HicB from Clostridium is an antitoxin, the partner that holds a HicA toxin in check. The site on it spans a small sheet, a neighbouring helix and nearby loops, and mixes acidic side chains with hydrophobic ones.

Target sequence: MDTFIFPAIFEPSEDGGYCISFPDLPGCITEGDDLKSAMYMAKDALELYIYNLEDDNEKIPLPSSPESIKVSNNSFIAPIEAYMPLIRNEMANKAVKKTLTIPYWLNKIAEDNKINFSQLLQAAIKEQLKIKDYK

Starting design, a 75-residue helical minibinder: MEIIEILEKMARVLKFLLELAEKEGGFSPREEIEVALRIFTKVLRRAKDGEAGPIEIKRSYRYFRRFLRRFKKKQ

Modelled complex:
Amino acid sequence: MDTFIFPAIFEPSEDGGYCISFPDLPGCITEGDDLKSAMYMAKDALELYIYNLEDDNEKIPLPSSPESIKVSNNSFIAPIEAYMPLIRNEMANKAVKKTLTIPYWLNKIAEDNKINFSQLLQAAIKEQLKIKDYK
Amino acid sequence: MEIIEILEKMARVLKFLLELAEKEGGFSPREEIEVALRIFTKVLRRAKDGEAGPIEIKRSYRYFRRFLRRFKKKQ
Repeated sequence: MDTFIFPAIFEPSEDGGYCISFPDLPGCITEGDDLKSAMYMAKDALELYIYNLEDDNEKIPLPSSPESIKVSNNSFIAPIEAYMPLIRNEMANKAVKKTLTIPYWLNKIAEDNKINFSQLLQAAIKEQLKIKDYK
Repeated sequence: MEIIEILEKMARVLKFLLELAEKEGGFSPREEIEVALRIFTKVLRRAKDGEAGPIEIKRSYRYFRRFLRRFKKKQ
């Protein structure tokens, strides 16, 4: 199964960020410094957690209905999606060859400047898909 | 500092937090720390054996670092 959706509790913290937990997944816990980073970190934590369950051959819990989860006055619930094929490939440490063509003049400039095509392509893909790499 | 040394220091922090949680008797904080410790110990073992790739180490380190920050915010 390639897609999982679990409800997460977003609890505002005093520093203006969010603390995040998943009621169905004990220990799937993270935080973000603002809402945007919190959404990213929730997805990141969920994907890693599910990957580890799969890697350990453990059963993945069924997600609770969002309406069944009780939260404090300032907290809210958001559904978080995990898309597993990407993290599975990253953890398998696989490289995939891609055959590309670019204009001769551009290739020459890139080679003369010692451009790492693989690293640049990966960075461009992550940017276009809005995949951020938070610390 | 080598990545393995960093991971070992982080594992010691988790073990210390687990010991504190056990003394206070809270199941919820204890269970959450136990899961995080299990995940991190697995990555540490794989890194020591040369089986963990850089992405696995990076994502696991990010998870652990955020876990500790969030855990501290809940304290």

Every structure here is a model, and every statement about binding is a prediction drawn from the modelled interface, with nothing measured. Each variant is built on and compared with the reference, the best design so far.

## Positions 39, 62 and 66

What happens when the binder takes I39L/R62Y/R66H? Predicted binding is far weaker, and the model cannot place the binder reliably. In the reference, I39 rests on the target's N52, while R62 forms salt bridges with target D44 and D133, and R66 with target E31 and D33. Losing two positive charges beside these acids is a likely cause, though the three substitutions cannot be separated.

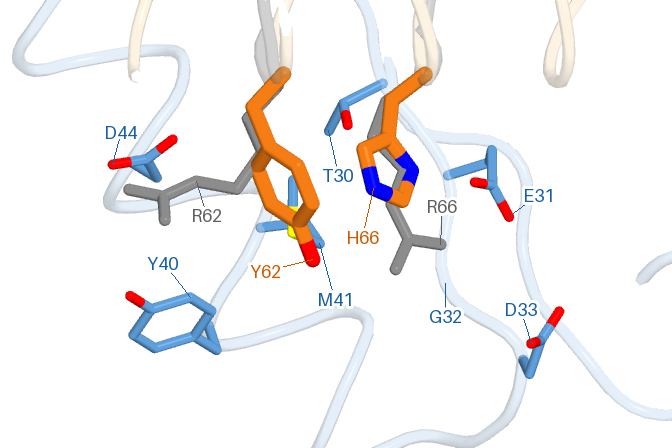
R66H and R62Y near target E31, D33, M41 and D44, with old side chains gray, new ones orange and target residues blue. In every panel, a dashed line is a polar contact in that particular model; the text counts only contacts that most of the models share.

## Positions 32, 56 and 67

How does the chemically conservative E32D/E56D/F67L fare? It brings a large predicted loss. The original side chains lie against the target: E32 on G27 and I29, E56 on M91, and F67 on I29. Each replacement is smaller and may fall short of its partner, but no dependable pose emerges to confirm this.

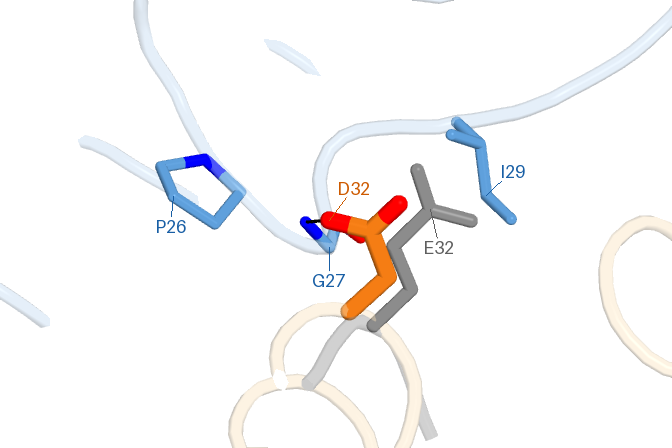
E32D beside target P26, G27 and I29.

## Positions 32, 69 and 70

What about the more hydrophobic E32F/R69Y/R70L? Computed binding goes down sharply, again without a trustworthy pose. R69 can no longer pair its charge with target E31 and D33, and both E32 and R70, which flank target I29, are altered. Any of these could contribute.

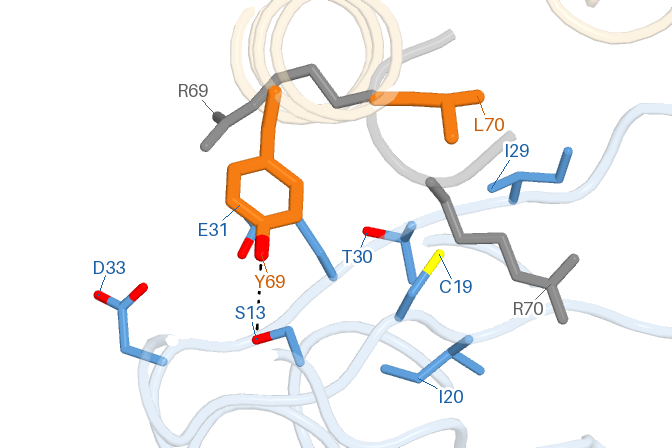
R70L and R69Y with target C19, I29, E31 and D33.

## Position 27

Does F27K, in a binder loop, make a difference? Predicted binding is about the same. Neither the ring nor the lysine keeps a lasting hold on the target, so the starting design remains the reference.

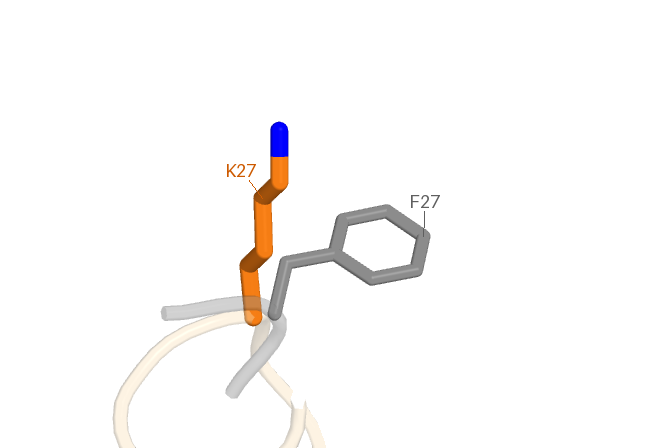
F27K, with no target residue close enough to draw.

## Position 70

What does R70F do in the binder's third helix? Predicted binding is stronger. The arginine lies on target C19 and I29 without forming a salt bridge. Phenylalanine covers both and reaches T30, while the binder's F71 also settles onto I29. An uncharged ring probably suits this hydrophobic patch better. This variant becomes the reference.

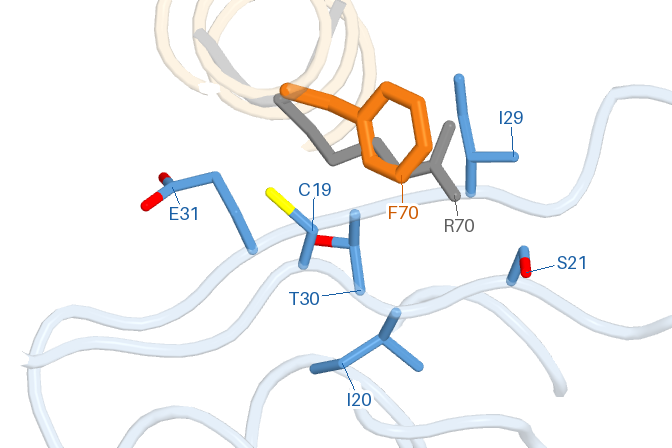
R70F with target C19, I29 and T30.

## Position 32

And E32L, in the second helix? The result is a predicted loss. Glutamate here touches only target G27, whereas leucine adds P26 and I29. Elsewhere, the binder's K73 loses a hydrogen bond to the backbone of target G32. These changes offer no clear explanation, but they show that extra contact need not help.

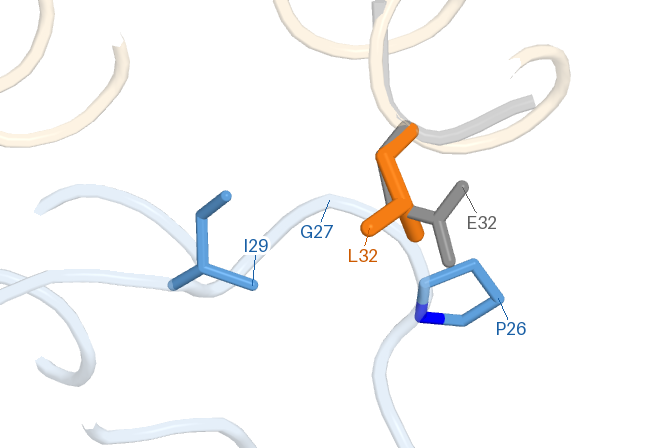
E32L beside target P26, G27 and I29.

## Position 30

Does reversing a charge with R30E matter? Computed binding holds level. Although the site is rich in acids, neither side chain engages it steadily from this position, which probably explains the indifference.

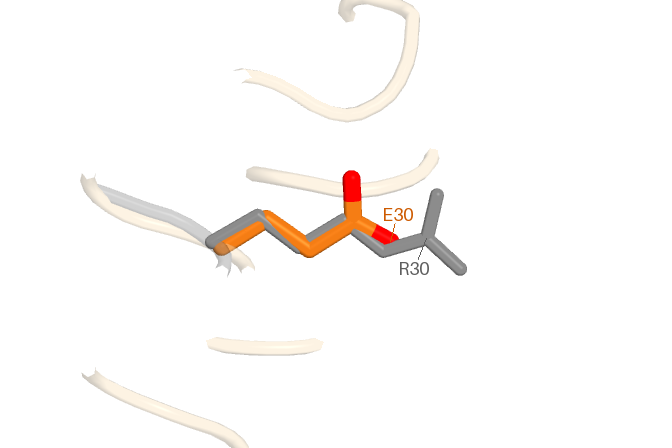
R30E, with no target residue near enough to show.

## Position 74

How does K74R compare? There is no real predicted change. Arginine keeps the lysine's salt bridge to target E11 and adds contact with C19, while neighbouring K73 gives up its hydrogen bond to the target backbone. Either positive side chain seems to serve, and the reference keeps lysine.

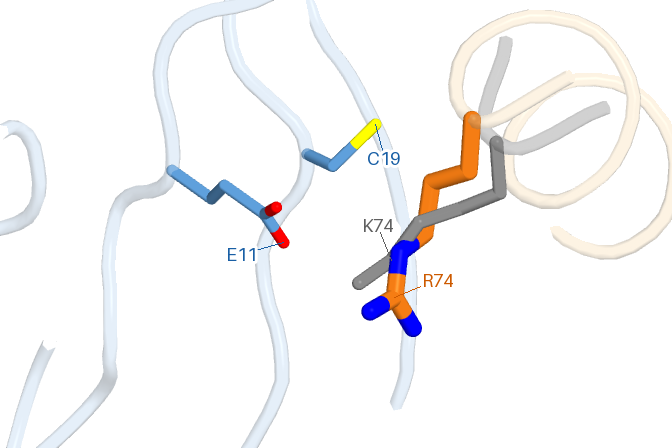
K74R with target E11 and C19.

## Positions 35, 66 and 67

Where does V35Y/R66A/F67Y leave the binder? Computed binding goes down. Y35 adds target Y49 to the valine's contact with G27, and Y67 stays on I29. Alanine, however, retains only T30 from R66's partners, losing M41, the salt bridge to E31 and the hydrogen bonds to the target backbone. That is a plausible cause, although it is not isolated here.

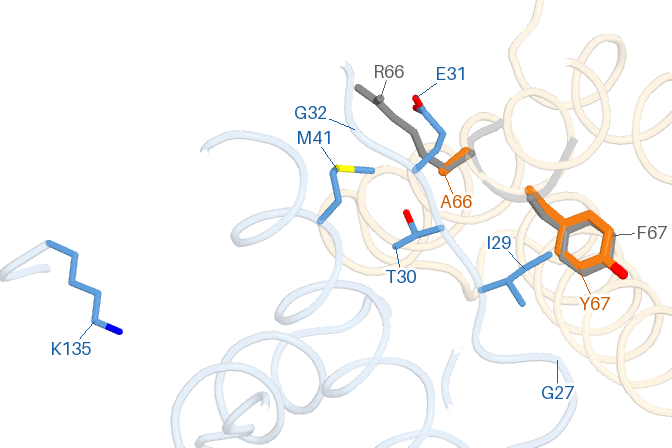
R66A and F67Y with target I29, T30, E31 and M41.

## Position 59

What follows from R59Y alone? Predicted binding is much weaker. The arginine forms salt bridges with three target acids, D44, E47 and E90, while lying against I87 and M91. Tyrosine keeps that packing, adds L48 and hydrogen-bonds to E90, but carries no charge. The acidic cluster appears to need a positive partner.

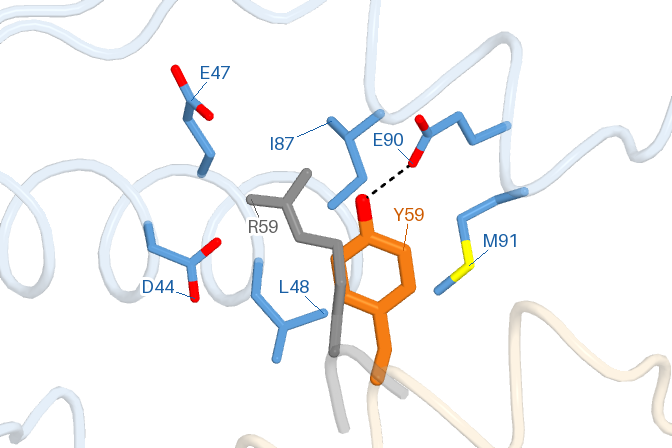
R59Y among target D44, E47, L48, I87, E90 and M91.

## Positions 31, 38 and 55

What comes of E31I/R38K/I55V? A predicted gain. I31 sits on target P26 as the glutamate did, and V55 keeps the isoleucine's contact with E90. R38 has no steady partner in the reference, whereas K38 forms salt bridges with target D56 and E58. The binder's R46 also picks up target D55. Better charge pairing may be responsible, but no single substitution can take the credit. All three pass into the new reference.

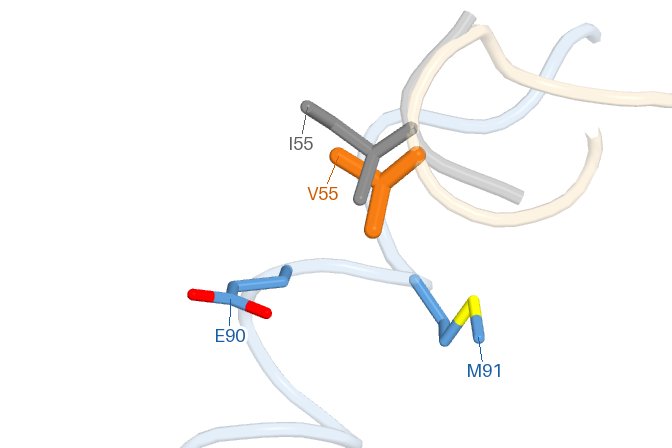
I55V near target E90 and M91, with the old binder laid onto the new pose.

## Positions 56, 66 and 69

Which way does E56L/R66S/R69K move the design? Predicted binding is weaker. L56 extends the glutamate's contact with target M91 to I87 and E90, and K69 preserves the salt bridges to target E31 and D33. S66 hydrogen-bonds to T30 but loses M41 and the arginine's salt bridge to target E31, making it the leading suspect.

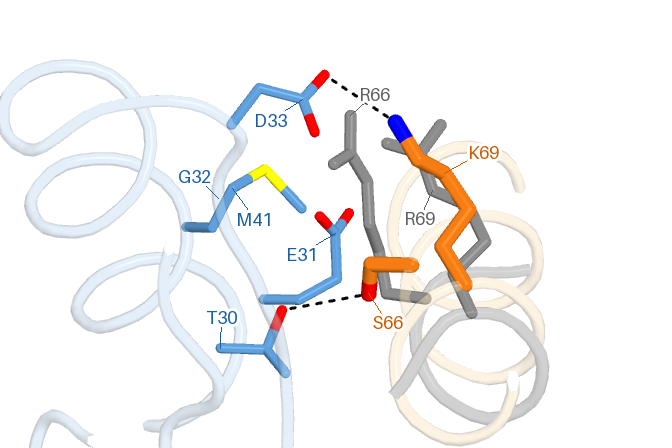
R66S and R69K with target T30, E31, D33 and M41.

## Position 66

What does R66S do by itself? Computed binding again goes down, so this substitution is enough to cause a predicted loss. Serine engages only target T30, where arginine spans T30, E31 and M41. One short hydrogen bond apparently cannot replace that reach and charge.

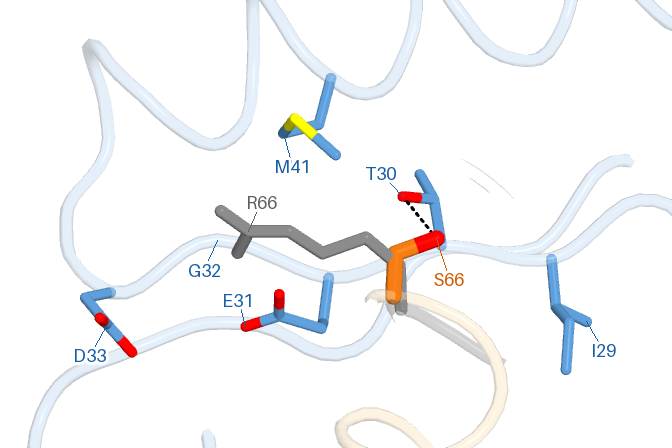
R66S with target T30, E31 and M41.

## Positions 32, 59 and 62

How does the binder respond to E32D/R59Q/R62A? The predicted loss is large, and its placement on the target becomes uncertain. In the reference, both arginines pair with target D44, R62 also lies on Y40 and M41, and E32 touches G27 and I29. Stripping charge from the acidic cluster fits the R59Y result, though each substitution's share is unknown.

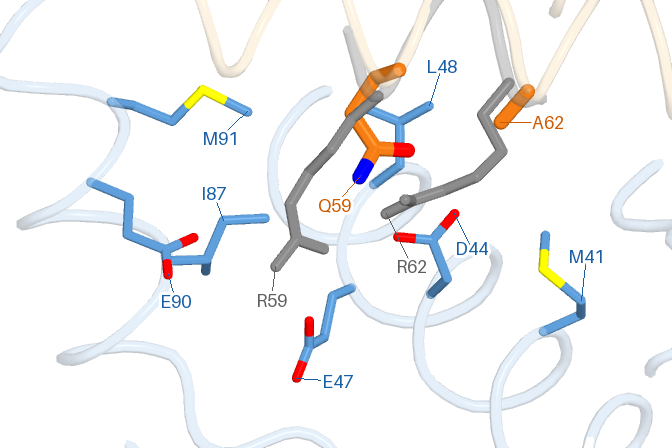
R59Q and R62A near target M41, D44, E47 and E90, with the variant laid onto the earlier design's pose.

## Positions 63, 66 and 67

What is the effect of the polar set Y63S/R66Q/F67Q? Predicted binding comes out weaker. Y63 packs against target A45 and L48 and hydrogen-bonds to the backbone of G27, whereas serine merely grazes L48. Q66 keeps much of the arginine's footprint but trades its salt bridge to target E31 for a hydrogen bond. Q67 still meets I29, now without a ring. Lost packing and lost charge may both count.

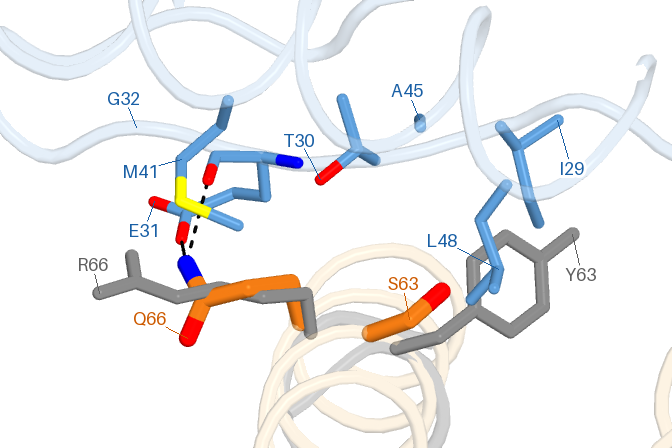
R66Q and Y63S with target T30, E31, M41, A45 and L48.

## Glycine at position 66

And R66G? It gives a predicted loss. Glycine hardly reaches target T30, E31 or M41, and the arginine's salt bridge and backbone hydrogen bond disappear. It may also loosen the helix, but missing reach and charge would account for the serine result as well.

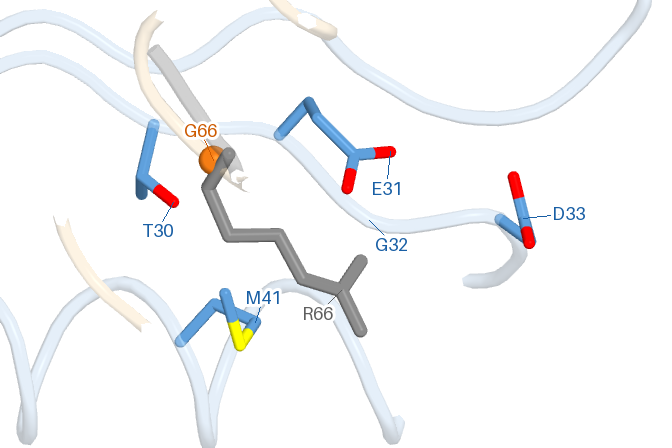
R66G with target T30, E31 and M41.

## Position 21

Does A21L, in the first helix, change anything? Computed binding is essentially unmoved. Neither alanine nor leucine makes sustained contact with the target, so the substitution is not kept.

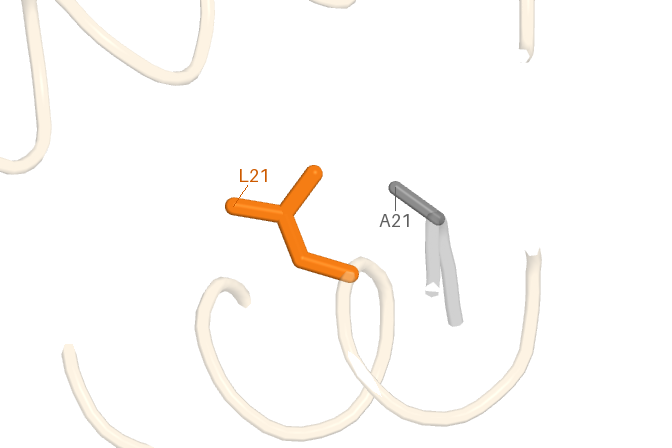
A21L, with the old binder laid onto the new pose and no target residue close enough to draw.

## What this target asks of a binder

The best design carries E31I/R38K/I55V/R70F. Its predicted binding is far stronger than the starting design's, and its interface is modelled with confidence.

Final sequence: MEIIEILEKMARVLKFLLELAEKEGGFSPRIEIEVALKIFTKVLRRAKDGEAGPVEIKRSYRYFRRFLRFFKKKQ

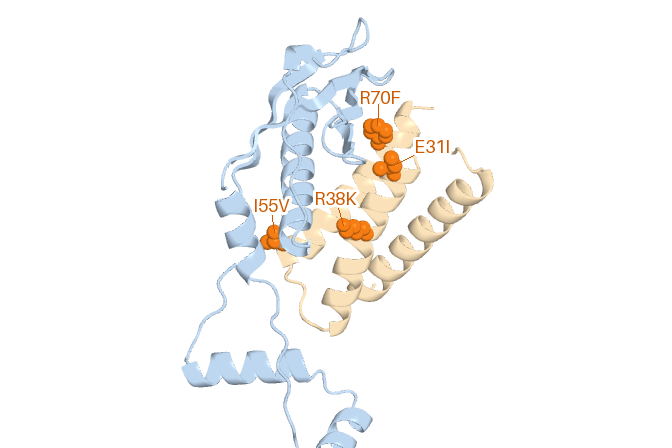
The whole final complex, with the target pale blue, the binder pale orange and the side chains that differ from the start as orange spheres.

The predictions favor positive side chains facing the target's acids, along the binder's second and third helices. The clearest cases are R59, against target D44, E47 and E90, and R66, across target T30, E31 and M41. Binder R62, R69 and K73 extend this pattern, as do K38, K42 and R46 opposite target D55, D56 and E58, though none is tested alone. Position 74 accepts lysine or arginine.

Between these charges, the predictions favor aromatic rings on hydrophobic surface, most clearly F70 on target C19 and I29. In the model, binder F67 and F71 also cover I29, and Y63 covers A45 and L48.

Binder positions 21, 27 and 30 show little preference among the residues tried. The changes to avoid are replacing R59 or R66 with neutral or short side chains, and giving up the binder's E32, which does better than leucine despite touching less of the target.